# Side-chain swaps in a nanobody against a DUF6673 family protein

The target is a DUF6673 family protein from Abiotrophia defectiva.

Target sequence: MKAIKIKSTTMPINFEDDNGNIVLSFEFSKDDKSIKKLTEVQETMIKEVEAVLKTDKEPETLETAKKALEKAFDSLLGKGAFTKIYALNKSIFICMQYLVAVVDSIIEEITNERETQLMGKYTNLA

Starting nanobody (the binder), numbered sequentially along the chain: DVQLVESGGGLVQPGGSLRLSCAASESIIRLFLLAWYRQGPGEQRELVAVINLLGSTVYADSVKGRFTISRDNAKNMVYLLMSNLRPEDTAVYYCNRYLSTPWGQGTQVTVSS

All structures and effects on binding described here are computer predictions, not measurements.

1. What does N52M, in the binder's CDR2, do to the starting design? Prediction: Computed binding goes down sharply. N52 forms a hydrogen bond to the backbone of target Q42, whereas the methionine variant cannot be placed on the target with confidence. Methionine is longer and has no amide to donate that bond, so both size and chemistry may count against it. The starting design remains the parent sequence.

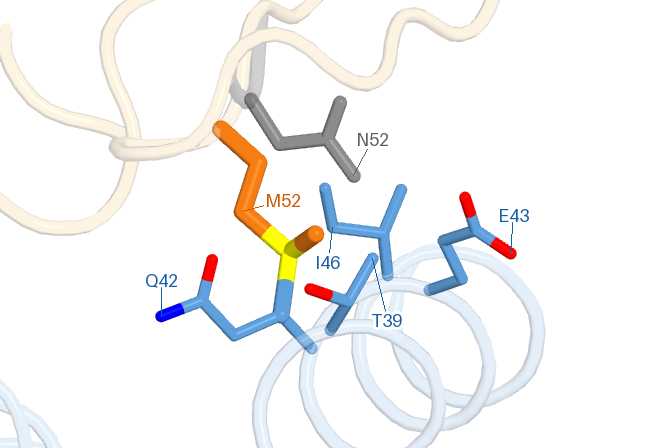
N52M near target T39, Q42, E43 and I46, with the old side chain gray, the new one orange and target residues blue. Here and below, any dashes link polar atoms that lie close in one sampled model; the text goes by what most predictions agree on, which may be fewer bonds.

2. How does Y98M, in CDR3, compare with the parent sequence? Prediction: The variant is predicted to bind far worse. The tyrosine rests against target V49 and M96, and without it no reliable binding arrangement emerges. Methionine is hydrophobic too, but a thin, flexible chain probably cannot cover this patch as a broad ring does. Y98 stays.

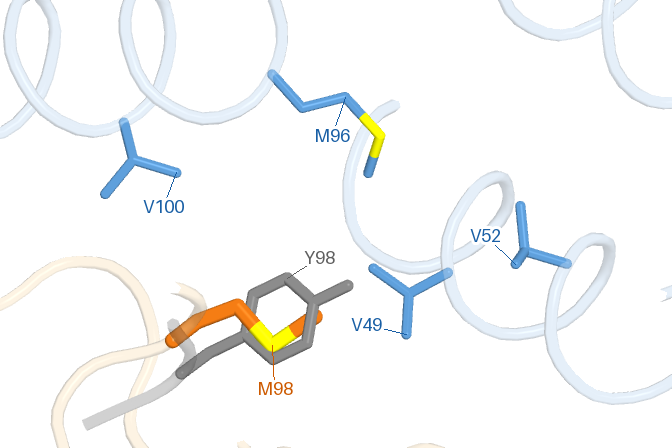
Y98M with target V49, V52, M96 and V100.

3. What follows from adding one carbon to a CDR2 side chain with V58I? Prediction: The modelled interface deteriorates greatly. V58 lies against target I46 and E50, while the isoleucine variant's position on the target is uncertain. A snug site with no spare room is one possible reason, although the contacts do not explain so large an effect. The swap is dropped.

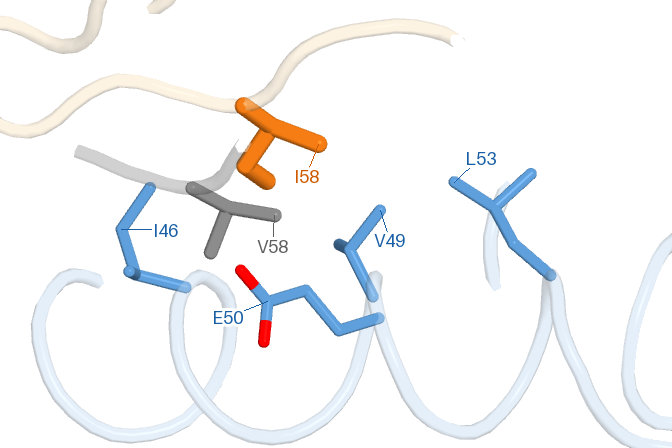
V58I with target I46, V49, E50 and L53.

4. What is the effect of R97H, in CDR3? Prediction: The swap is expected to reduce affinity. R97 forms a salt bridge with target D104, but histidine only grazes D104 and V100. In CDR2, V50 and L53 lose their packing on target V49 and Q42, respectively, and S56 loses its hydrogen bond to target E43. Shorter and mostly uncharged at neutral pH, histidine seems a poor partner for the acidic group. R97 is retained.

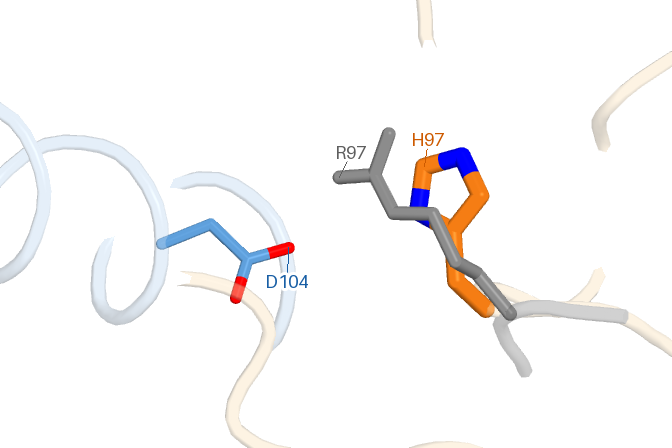
R97H with target D104.

5. How does the binder respond to L33Y, in CDR1? Prediction: Predicted affinity decreases. L33 makes only light contact with target M45, I46, V49 and V100, and the tyrosine variant yields no dependable model of the complex. Light contact need not mean free space: a rigid ring with a polar tip may fit poorly among these nonpolar side chains. The parent sequence is unchanged.

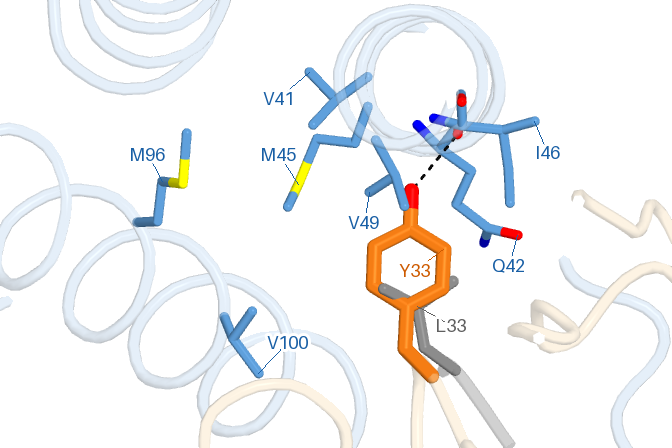
L33Y with target V41, Q42, M45, I46, V49, M96 and V100.

6. What happens when N52S shortens this CDR2 side chain? Prediction: Computed binding stays about the same. The hydrogen bond to the backbone of target Q42 disappears, and serine sits against target I46 instead. Binder V50 loses contact with that isoleucine, and binder L53 with target Q42. A small polar residue appears tolerable in this setting, but with no gain the parent sequence keeps N52.

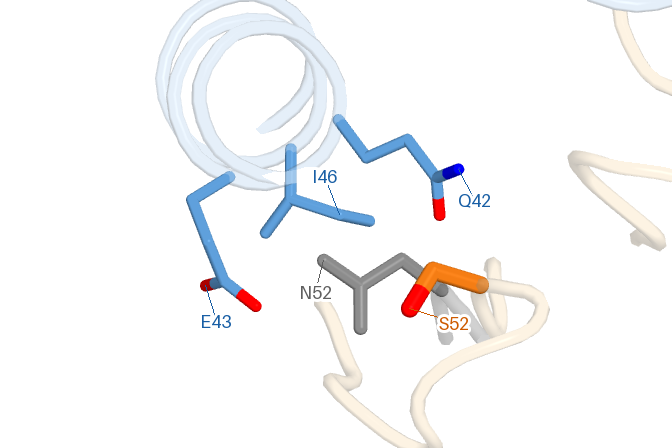
N52S with target Q42, E43 and I46.

7. Where does S56F, also in CDR2, leave the design? Prediction: The modelled interface deteriorates. S56 hydrogen-bonds to target E43 and touches target I46, while phenylalanine merely leans on E43. The likely cost is trading a hydroxyl that suits a carboxylate for a nonpolar ring that cannot donate a conventional hydrogen bond. The swap is not kept.

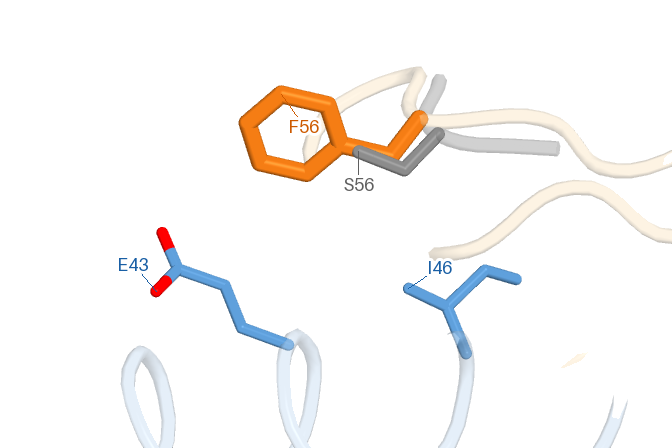
S56F with target E43 and I46.

8. What comes of N52Q, which puts the amide on a longer chain? Prediction: This variant is predicted to bind worse. Glutamine contacts target Q42 and I46 but does not reproduce asparagine's hydrogen bond to the Q42 backbone. Its binder neighbors L53 and L54 come away from target Q42 and E43, respectively. Together with the methionine and serine results, this suggests that position 52 accommodates short side chains more readily than long ones. N52 remains.

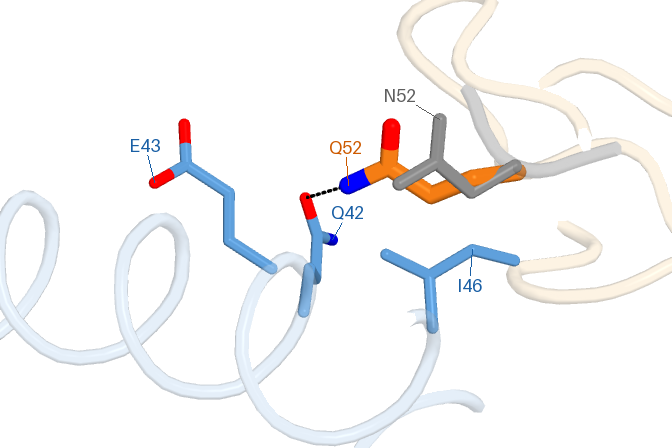
N52Q with target Q42, E43 and I46.

9. How does L99M, in CDR3, affect the design? Prediction: Predicted affinity increases. Methionine meets the same target residues as leucine, F93, M96 and Q97, but the binder shifts and its CDR1 contacts rearrange. Binder I28 now reaches target T111, L31 reaches target I107, and F32 exchanges target Q42 for D104. Binder R30 gives up its packing on target T111 and its hydrogen bond to target N112. The unbranched, flexible side chain may let the whole binder settle more favorably. The L99M variant becomes the parent sequence.

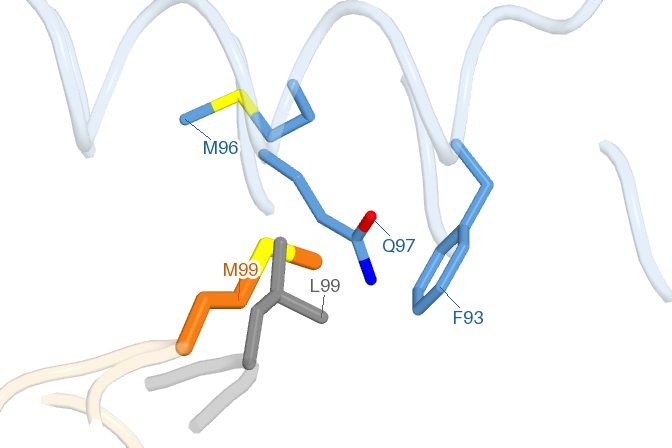
L99M with target F93, M96 and Q97.

10. With M99 in place, what does L31Y do in CDR1? Prediction: Computed binding goes up. Tyrosine, like leucine, packs against target I107, and the backbone hydrogen bond to target Q42 persists. Binder I28 gains contact with target I107 and E108, while binder S56 and Y98 lose contact with target I46 and M96, respectively. The larger side chain may help seat CDR1 along this helix, though the contacts at position 31 itself do not explain the gain. L31Y/L99M is now the parent sequence.

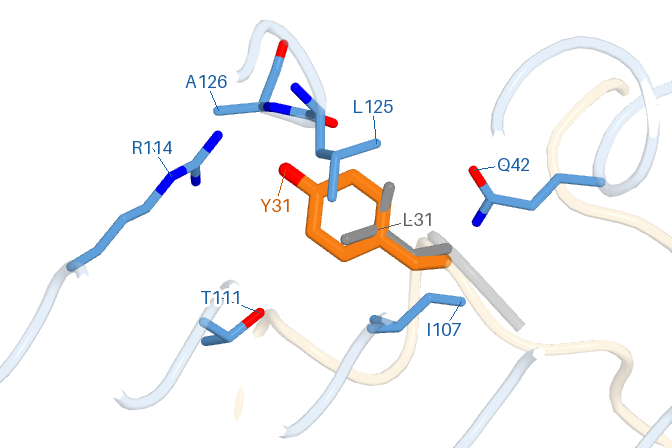
L31Y with target Q42, I107, T111, R114, L125 and A126.

11. What results from adding a hydroxyl to the next CDR1 residue with F32Y? Prediction: The swap is expected to reduce affinity. Either ring lies against target D104 and I107. Binder L33, V50 and L54 gain contacts with target Q42, V49 and T39, respectively. However, binder N52 loses the hydrogen bond it now makes to the backbone of target E43, and framework D61 loses its salt bridge with target K57. The change in ring shape may disturb the fit enough to break these distant polar links. F32 stays.

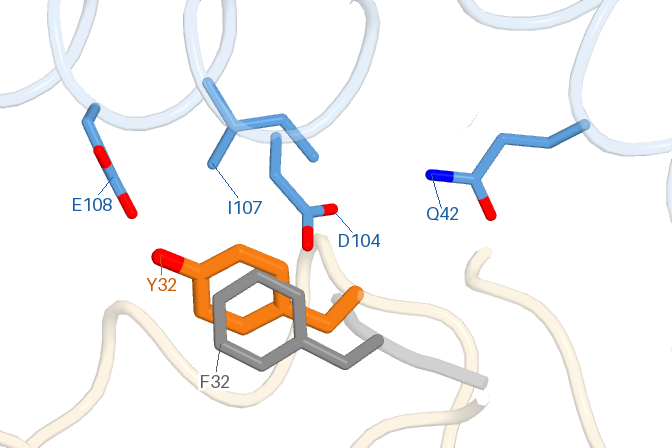
F32Y with target Q42, D104, I107 and E108.

12. How does N52S fare in the L31Y/L99M parent sequence? Prediction: Here computed binding goes down. Both residues touch target I46, but serine hydrogen-bonds to target E43 without preserving asparagine's bond to its backbone. Binder Y31 gains target T111, S56 bonds to target E43 and V58 gains target V49, while binder I28 leaves target E108 and the D61 salt bridge to target K57 breaks. Since the same swap was roughly neutral earlier, asparagine's value seems to depend on how the rest of the binder sits. N52 is kept.

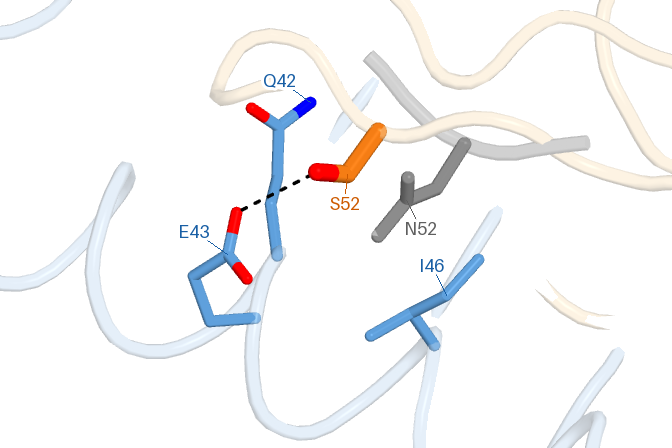
N52S in the L31Y/L99M background, with target Q42, E43 and I46.

13. What is the consequence of L53S, in the binder's CDR2? Prediction: The modelled interface deteriorates. Leucine covers target Q42 and E43, but serine scarcely reaches Q42. Binder N52 moves its backbone-directed hydrogen bond from target E43 to Q42, and binder Y31 and L54 pick up target M119 and T39, respectively. Even polar residues such as glutamine and glutamate have carbon stems to pack against, and serine is probably too small to use them. The leucine stays.

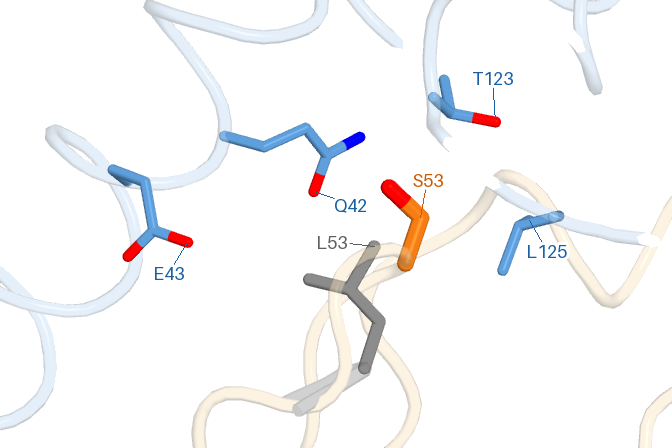
Binder L53S with target Q42, E43, T123 and L125.

14. What does replacing the CDR1 ring with a flexible chain, F32M, do? Prediction: Predicted affinity decreases. Methionine keeps the contacts with target D104 and I107, but the binder moves. Its V50 gains target V49, its S56 bonds to target E43, and its N52 switches from the backbone of target E43 to that of Q42. As with F32Y, the salt bridge from binder D61 to target K57 is lost. Both results suggest that phenylalanine's particular shape helps set the binder's orientation. The parent sequence stands.

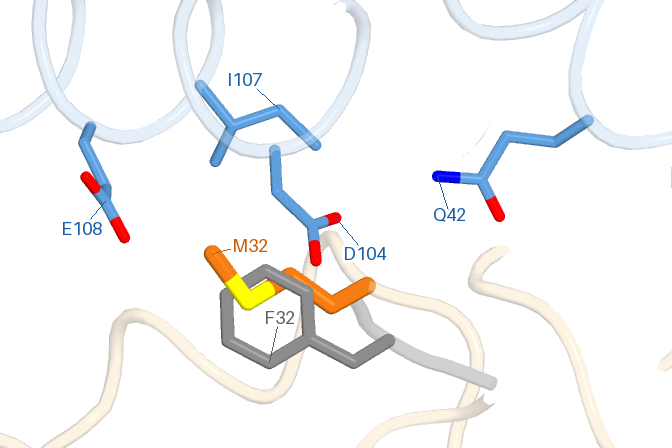
F32M with target Q42, D104, I107 and E108.

15. How does L33P, in CDR1, change the picture? Prediction: The variant is predicted to bind much worse. In the parent sequence L33 packs against target M45, whereas with proline it is unclear how the binder would sit. Proline shortens the side chain, constrains the backbone and removes its NH, any of which could matter. Given the tyrosine result as well, a medium-sized aliphatic side chain seems to suit this spot. L33 is retained.

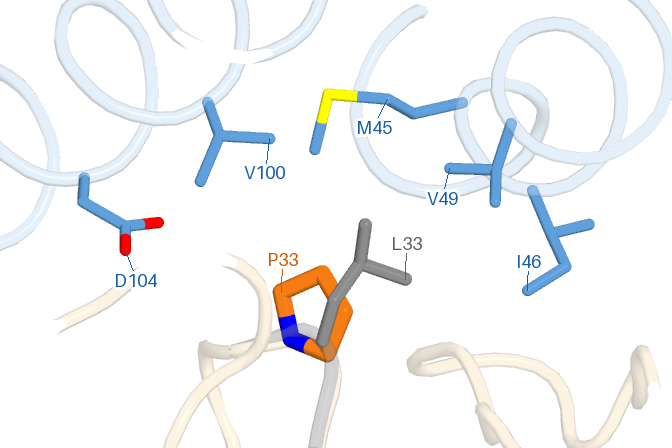
The L33P variant laid onto the earlier design's pose, with target M45, I46, V49, V100 and D104.

16. What happens when Y31A trims this CDR1 side chain to a methyl group? Prediction: Computed binding goes down steeply. The packing on target I107 and the backbone hydrogen bond to target Q42 vanish, and alanine only brushes target D104. As the binder shifts, its I28 loses target I107, E108 and T111. A new salt bridge from binder R30 to target E115, and F32 contacts with target Q42 and M45, do not compensate. With tyrosine ahead of leucine and alanine far behind tyrosine, bulk here probably supports the loop's placement. Y31 stays.

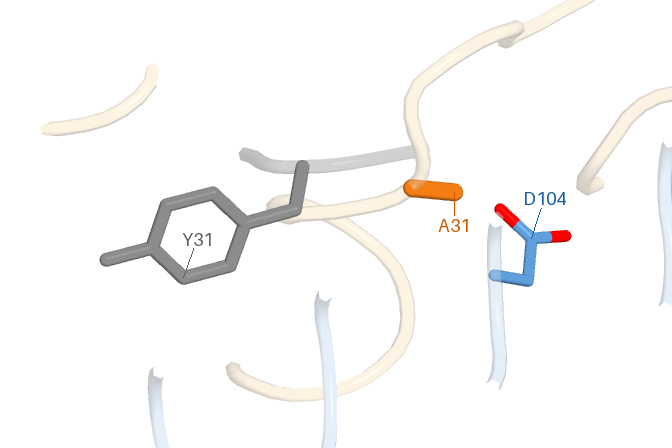
Y31A with target D104, the old binder laid onto the new pose.

The best design overall is L31Y/L99M, which has a confidently modelled interface and is predicted to bind far better than the starting nanobody.

Final sequence: DVQLVESGGGLVQPGGSLRLSCAASESIIRYFLLAWYRQGPGEQRELVAVINLLGSTVYADSVKGRFTISRDNAKNMVYLLMSNLRPEDTAVYYCNRYMSTPWGQGTQVTVSS

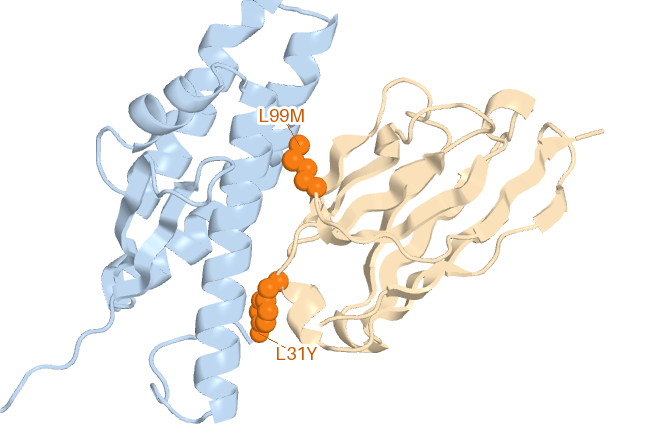
The whole final complex, with the target pale blue, the binder pale orange and the side chains that differ from the start as orange spheres.

For this helical target surface, the predictions favor nonpolar packing supported by well-placed polar links. In CDR1, they favor a large aromatic residue at 31 against target I107, phenylalanine at 32 against target D104 and I107, and leucine at 33 against target M45. Binder I28 extends this packing to target E108 and T111.

In CDR2, they favor the short amide of N52 bonded to the target backbone at E43, leucine at 53 over target Q42 and E43, serine over phenylalanine at 56, and compact valine at 58 against target I46 and E50. In CDR3, they favor a long, positive side chain at 97, which finally pairs with target E108, a ring at 98 against target V49 and V100, and flexible methionine at 99 against target F93, M96 and Q97. The framework adds L47 against target L53 and D61 paired with target K57, though neither was varied.

The predictions argue against longer side chains at binder positions 52 and 58, small ones at 31 and 53, tyrosine or methionine at 32, tyrosine or proline at 33, and giving up the charge at 97 or the ring at 98.